# Tuning a minibinder against a Marinilactibacillus psychrotolerans SIS domain-containing protein

The target is an SIS domain-containing protein from Marinilactibacillus psychrotolerans.

Target sequence: MKVWKKLLIFYLKQEELVFFAYGDTYLPALNFQNKMMKIDMPVQLSVLPGENRHLAANFGKEDCAIILSYSGESKNNYFITNILKKNHTCIIVVSANPDSHIASLADLVLPVAKSESKSVKLSTFSSQIAIDYILNTLYGCIFVANYEKNQTKRIESETLLLNDRFDS

Starting binder sequence: HMTLAEQILEMVDEALELLQQAEAAGKFDTPENREVRDEFLRQGAAFFEALPEAGDRSDEEILEAAREFFEAQAERIAQL

Structure prediction before any mutation:
């Protein structure tokens, strides 16, 4: 399946990128946001719980949203996803359940392997590893899609940061 | 001509298909084999995180590193 090629094409064509991540997926999303900032490709990520509706309402047809929802059945994420759909925003869903309510609204689904069987789980360790894989793969592919430009940007930033100490 | 990113993405798709086939075959029903899967994912995340640290590598050097990495991953899954 050529899911990753479609993801890269969707991502590189968009004006703004936003992540909707909660709980255990939030730290991987922050790490991705930080890496992308260093190559001047900013990603929005909401930190305030009650403001995700306003954030979603600000994106339109020139933008892309990535929804990190392992179950794909969160009512809050479903409501956010419907706002984005009404605004014609490109919707990418990362989920273990590609047939879920949230995934059914997506333009592209990135499936993650389920960590365990149907039993109740106390740990989400395997789901975090899977999310890290997806986000780092996305980052790496974005980086190499414009390798020379992205390396030039990093070098220019490193040059501006030289001599940032008084005793050097 | 396929870009560097497109060629690497094909390798990613092939690696994920191997994981899906192993899961469908019940290979991850044991804790030992689930640790192999988790390490597979950790190594993949680390490989992509390190790509910017490559320095002055050419596209061909990056592709050769990716081929070597993904071939080793495929062999690990094949031994399950």
């Amino acid at each position: 399946m050529k899911v990753w090629k479609k993801l890269l094409i969707f991502y590189l064509k968009q004006e703004e990128l936003v992540f909707f991540a909660y709980g255990d997926t939030y730290l991987p999303a922050l790490n991705f946001q930080n890496k992308m900032m260093k190559i001047d490709m900013p990603v929005q990520l909401s930190v305030l719980p009650g403001e995700n509706r306003h954030l979603a309402a600000n994106f339109g047809k020139e933008d892309c949203a990535i929804i990190l929802s392992y179950s794909g059945e969160s009512k809050n994420n479903y409501f956010i996803t419907n706002i984005l759909k009404k605004n014609h925003t490109c919707i990418i869903v990362v989920s273990a359940n590609p047939d879920s309510h949230i995934a059914s609204l997506a333009d592209l689904v990135l499936p993650v392997a389920k960590s365990e069987s149907k039993s109740v789980k106390l740990s989400t360790f395997s789901s975090q590893i899977a999310i890290d894989y997806i986000l780092n793969t996305l980052y790496g592919c974005i980086f190499v899609a414009n390798y020379e430009k992205n390396q030039t940007k990093r070098i220019e930033s490193e040059t501006l940061l030289l001599n940032d100490r008084f005793d050097s | 001509h396929m870009t560097l990113a497109e060629q690497i993405l094909e390798m990613v798709d092939e690696a994920l298909e191997l994981l899906q086939q192993a899961e469908a075959a019940g290979k991850f029903d044991t804790p030992e084999n689930r640790e192999v899967r988790d390490e597979f994912l950790r190594q993949g995340a680390a490989f992509f995180e390190a790509l910017p640290e490559a320095g002055d590598r050419s596209d061909e050097e990056i592709l050769e590193a990716a081929r070597e990495f993904f071939e080793a991953q495929a062999e690990r899954i094949a031994q399950l």

All structures and binding effects described here are computed, and none has been checked by experiment.

Round 1. The change L51->Y, in the binder's second helix, sharply reduces predicted binding relative to the starting design, our initial parent. Leucine rests against the target's G140, whereas tyrosine meets V144 instead. The binder's neighboring P52 also loses its backbone hydrogen bond to target Q151 and its contact with R154. A glycine lets another helix come very close, so the larger ring probably cannot fit the same spot and displaces this end of the helix.

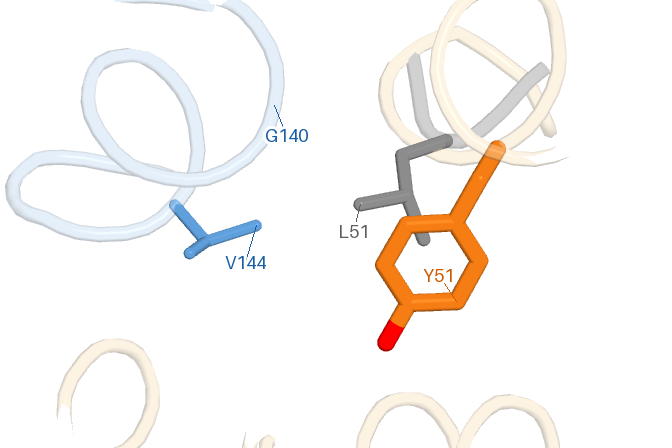
The L51->Y change beside target G140 and V144, with the old side chain in gray, the new one in orange and target residues in blue. Dashes in these pictures mark polar contacts in a single prediction; some don't hold up in repeat predictions, and the text doesn't count them.

Round 2. With D13->E, in the binder's first helix, predicted binding is essentially unchanged. Aspartate only grazes the target's first residues, M1 to W4. Glutamate, one carbon longer, lies against K2 and W4 and hydrogen-bonds to the W4 backbone. The added contacts bring no clear benefit, perhaps because holding a more flexible side chain in place has its own cost. The parent keeps D13.

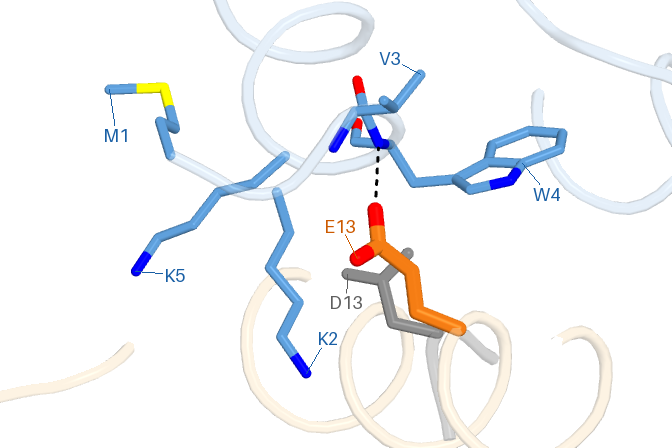
The D13->E change alongside target residues M1 to K5.

Round 3. R42->E, in the second helix, is predicted to diminish binding. The parent's arginine leans on the target's I129, which glutamate hardly reaches. Although charged at its tip, arginine has a long hydrocarbon stem that can cover a nonpolar neighbor. This change both shortens the side chain and reverses its charge, and either could be responsible.

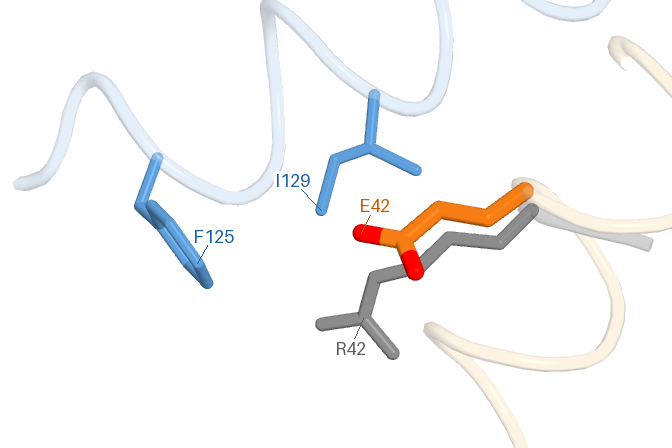
The R42->E change near target F125 and I129.

Round 4. Changing E49->D in the second helix is predicted to be harmless, though no improvement. Glutamate lies along the target's K35 and forms a salt bridge with it. The shorter aspartate gives up the packing but keeps the bridge, which suggests that the charge pairing matters more here than side-chain length. The parent retains E49.

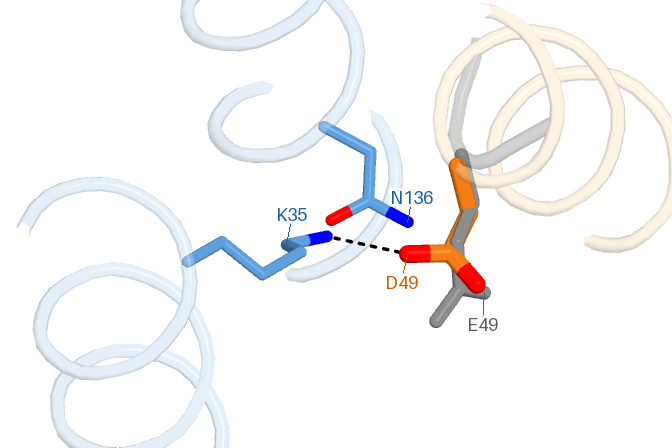
The E49->D change with target K35 and N136.

Round 5. After A5->F, in the first helix, computed binding goes down. Alanine sits against the target's V144 and A145. Phenylalanine keeps these partners and also reaches target L8 and C141, so the contacts alone do not explain the loss. One possibility is that the ring crowds a place where the helices already fit closely. Touching more of the target need not mean fitting it better.

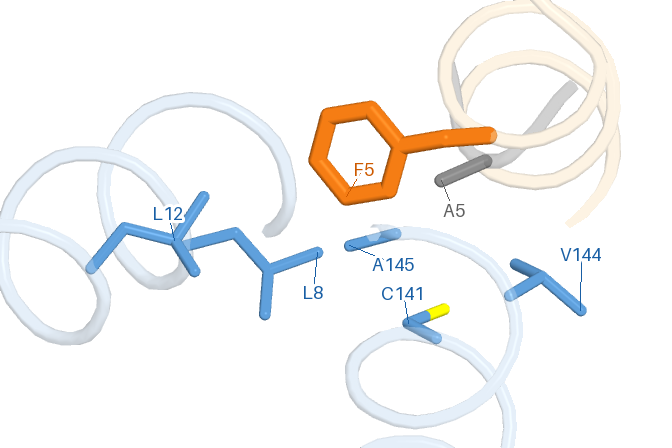
The A5->F change among target L8, L12, C141, V144 and A145.

Round 6. L41->I, in the second helix, makes the design far less likely to bind, by the model. Leucine nestles against the target's I129 and Y133. With isoleucine, the binder cannot be placed reliably, so there are no new contacts to interpret. The two residues are isomers, but isoleucine branches right next to the backbone, and that shape may be hard to accommodate here.

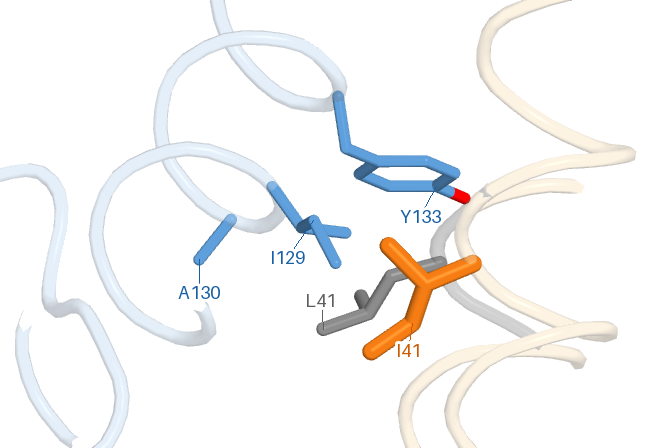
The L41->I change next to target I129, A130 and Y133.

Round 7. Predicted binding is reduced by R42->M. Methionine preserves the contact that arginine makes with the target's I129, but the binder's R37 loses its hydrogen bond to the backbone of target S115. Together with round 3, this implies that covering I129 is not the whole job. Arginine's charge or hydrogen-bonding tip may also matter, although no target partner for it is apparent.

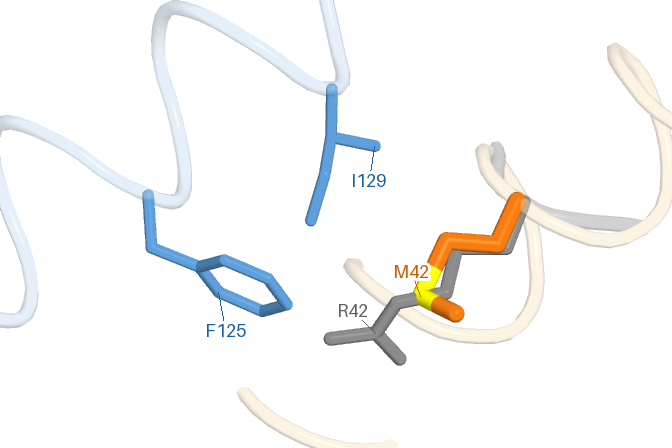
The R42->M change near target F125 and I129.

Round 8. The change D13->L is predicted to be harmful. Where aspartate skims the start of the target chain, leucine settles against target P111. The binder's V12 and L16 both lose touch with target W4, and new contacts elsewhere, such as binder V12 with target Y133, evidently do not compensate. Since glutamate is tolerated and leucine is not, this position seems to favor an acidic group that can accept hydrogen bonds from the target's backbone.

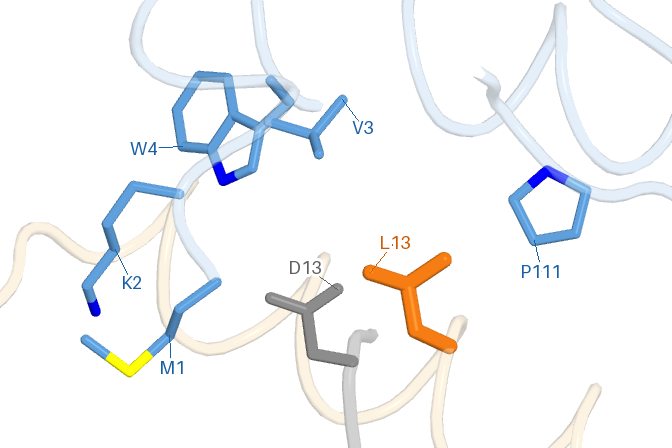
The D13->L change with target M1 to W4 and P111.

Round 9. With L41->Y, predicted binding is improved. Tyrosine keeps leucine's contacts with the target's I129 and Y133 and adds A130. In the first helix, the binder's D13 now lies against target W4 and hydrogen-bonds to the backbone of V3 and W4. Some contacts disappear, including binder P52 with target R154 and binder I62 with target Y147. The ring probably fills this nonpolar patch more fully while, like leucine, avoiding isoleucine's branch beside the backbone. The Y41 design becomes the parent.

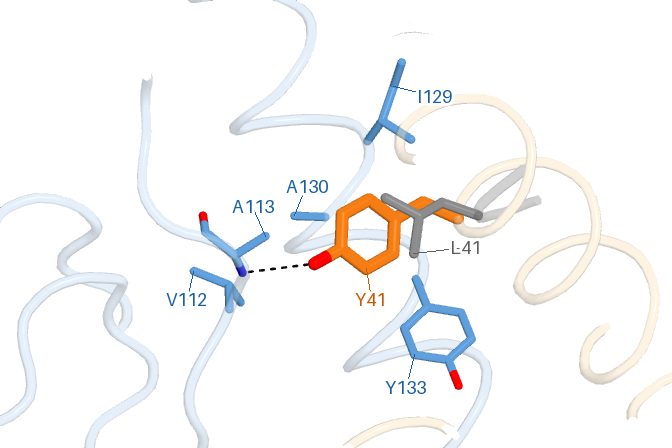
The L41->Y change among target V112, A113, I129, A130 and Y133.

Round 10. Computed binding goes down with F48->L, in the second helix. Phenylalanine spans the target's N136, T137 and G140. Leucine still meets N136 and T137 but trades G140 for Y133, and the binder's D13 loses its hydrogen bond to the backbone of target V3. A broad, flat ring likely covers the shallow surface over the glycine better than a smaller aliphatic group does.

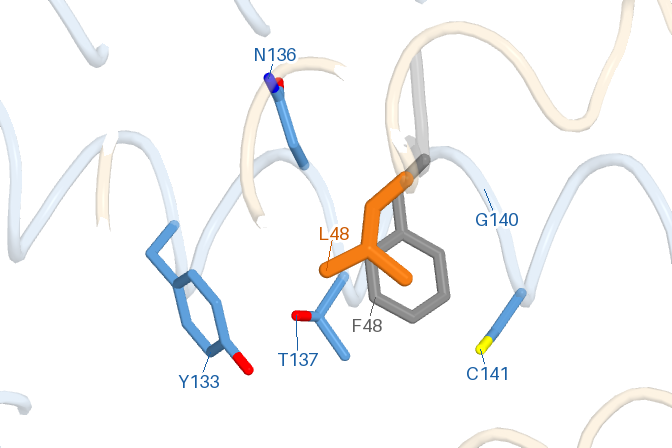
The F48->L change against target Y133, N136, T137, G140 and C141.

Round 11. F40->L, also in the second helix, leaves the design less likely to bind, by the model. The parent's phenylalanine touches the target's Y133, whereas leucine makes no consistent contact with the target. A salt bridge between binder E10 and target K5 is lost too. Leucine may simply lack the reach and aromatic surface needed to engage the tyrosine.

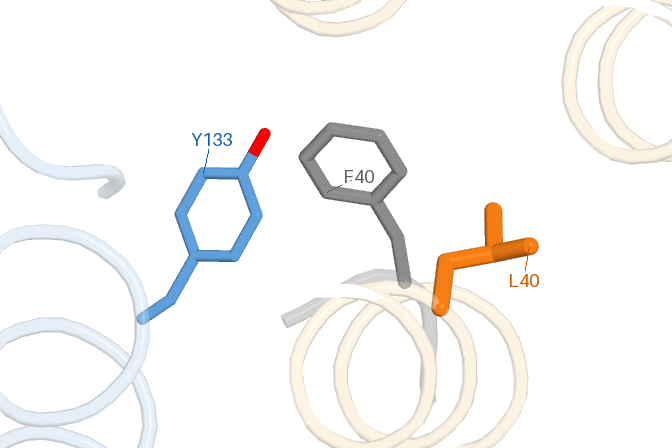
The F40->L change beside target Y133.

Round 12. The change E23->A, in the first helix, is predicted to diminish binding. Glutamate lies against A113 and K114 in a target loop and hydrogen-bonds to the K114 backbone. Alanine retains only the A113 contact, and the binder's R37 loses its own hydrogen bond to the K114 backbone. A long polar side chain at position 23 seems to help hold the binder against this loop.

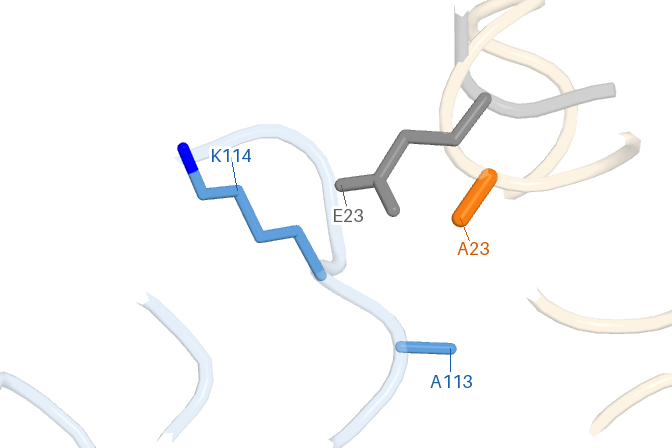
The E23->A change at target A113 and K114.

Round 13. L9->I, in the first helix, is predicted to boost binding. Isoleucine touches the same target residues as leucine: W4, K5, L8 and C141. The differences lie elsewhere. Binder A5 and I8 gain contact with target V144, and binder P52 regains R154, while binder E23 loses its A113 contact and its hydrogen bond to K114. The new shape may seat the helix a little differently, though the contacts do not establish the cause. The design with both I9 and Y41 becomes the parent.

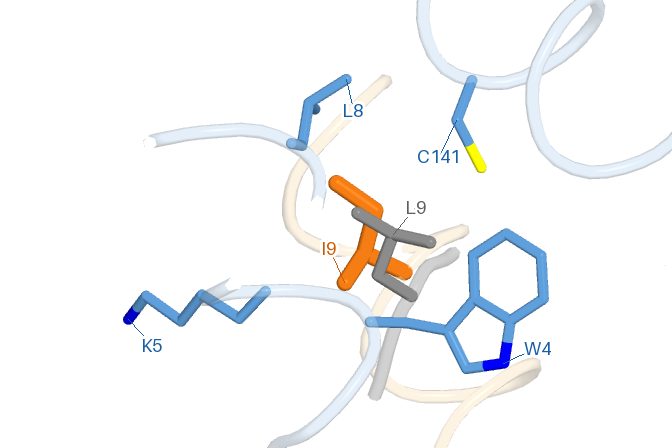
The L9->I change surrounded by target W4, K5, L8 and C141.

Round 14. Predicted binding is greatly reduced by L16->I, farther along the first helix. Leucine touches the target's V3 and P111, but isoleucine meets W4 instead. The binder's D13 also loses a hydrogen bond to the backbone of target K5. Moving the branch toward the backbone probably costs the reach needed for V3 and P111. The same swap can thus have opposite effects at different sites on one helix.

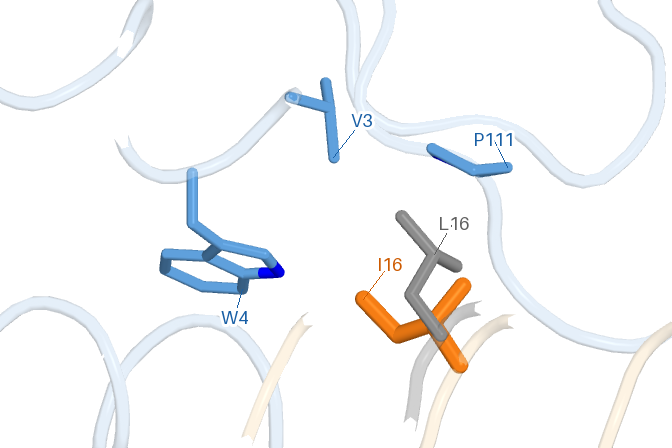
The L16->I change with target V3, W4 and P111.

Round 15. Making the change F28->L, in the binder loop after the first helix, lowers computed binding. Phenylalanine has no persistent contact with the target, and leucine only brushes A113. Binder L19 and E23 gain contacts with that target loop, while binder L16 loses target V3. Direct contacts offer little explanation, but the ring may support the binder's own fold and so help position its helices.

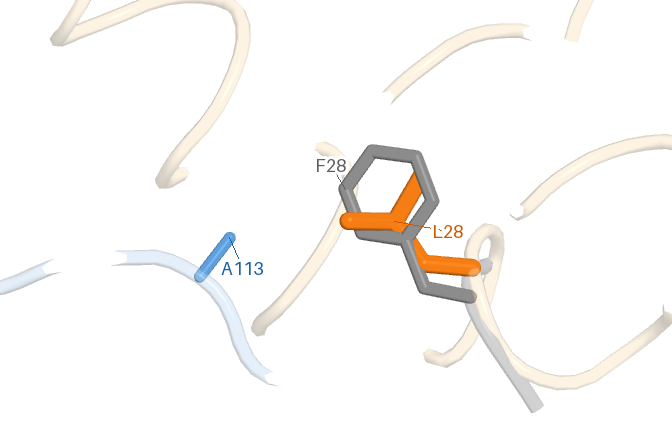
The F28->L change near target A113.

Round 16. A45->K, in the second helix, is predicted to be very harmful. Alanine fits against the target's D132 and N136, and its backbone hydrogen-bonds to N136. Lysine keeps both neighbors and forms a salt bridge with D132, but the backbone bond is gone. The binder's D13 also loses its hydrogen bonds to the backbone of target V3 and K5. The long side chain probably disturbs a close fit, at a cost the new charge pair cannot repay.

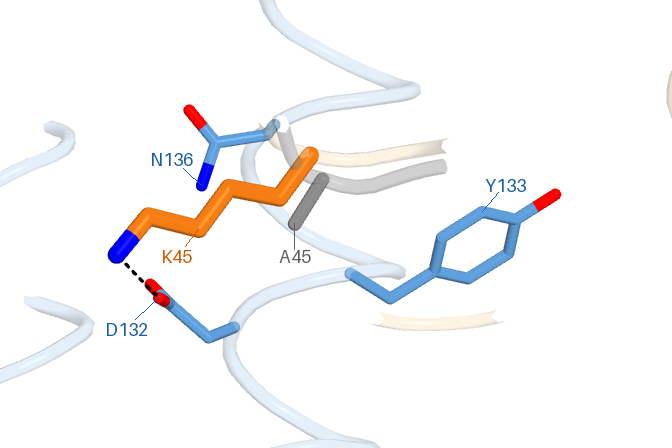
The A45->K change facing target D132, Y133 and N136.

Round 17. With L19->I, in the first helix, predicted binding stays about the same. Leucine makes no lasting contact with the target, and isoleucine just skims A113. The binder's E23 recovers its contact with target A113 and its hydrogen bond to the K114 backbone, without a clear gain. This position appears peripheral enough to accept either shape, and the parent keeps L19.

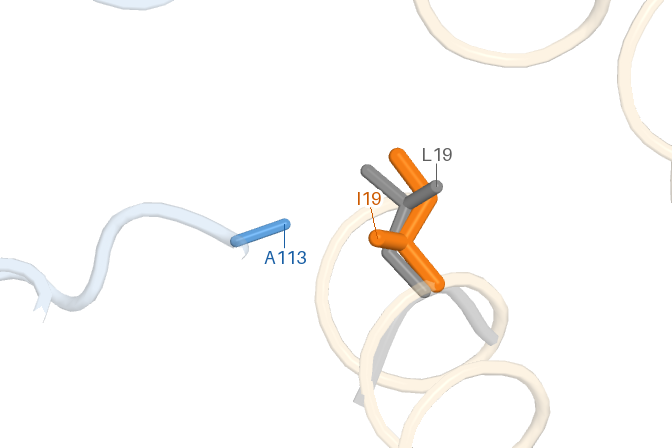
The L19->I change close to target A113.

The best design overall is the parent from round 13, which carries L41->Y and L9->I. Its predicted binding is greatly improved over the starting design, and its interface is modeled with confidence.

Final binder sequence: HMTLAEQIIEMVDEALELLQQAEAAGKFDTPENREVRDEFYRQGAAFFEALPEAGDRSDEEILEAAREFFEAQAERIAQL

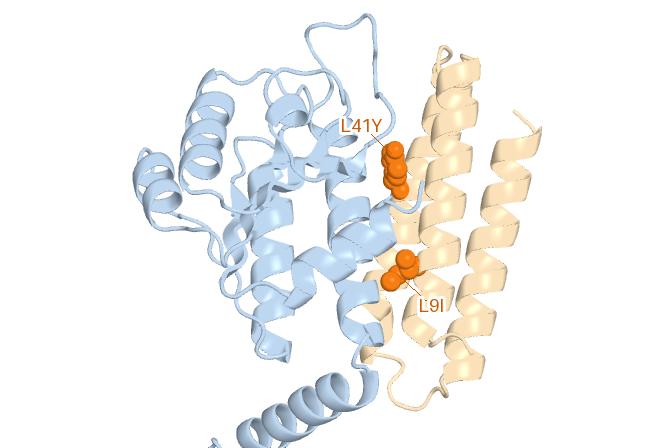
The final complex, with the target in pale blue, the binder in pale orange and the side chains that differ from the start as orange spheres.

The predictions favor a binder that lays closely fitting nonpolar side chains along the target helix running from I129 to A145. On the binder's second helix, that means tyrosine at 41 against target I129, A130 and Y133, phenylalanine at 40 against Y133, and phenylalanine at 48 over N136, T137 and G140. On the first helix, the model prefers isoleucine at 9, among target W4, K5, L8 and C141, and leucine at 16, against V3 and P111.

Polar groups complete the modeled interface. An acidic residue suits binder position 13, by the backbone of the target's first residues, and position 49, opposite target K35. Arginine is preferred at 42, and glutamate over alanine at 23. Binder R37 and P52, which are never varied, hydrogen-bond to the target's K114 backbone and to its Q151 and R154, respectively.

The predictions argue against adding bulk at binder A5, A45 or L51, even when it brings new contacts or a salt bridge. They also disfavor isoleucine at 16 or 41, and leucine in place of D13 or of the phenylalanines at 28, 40 and 48.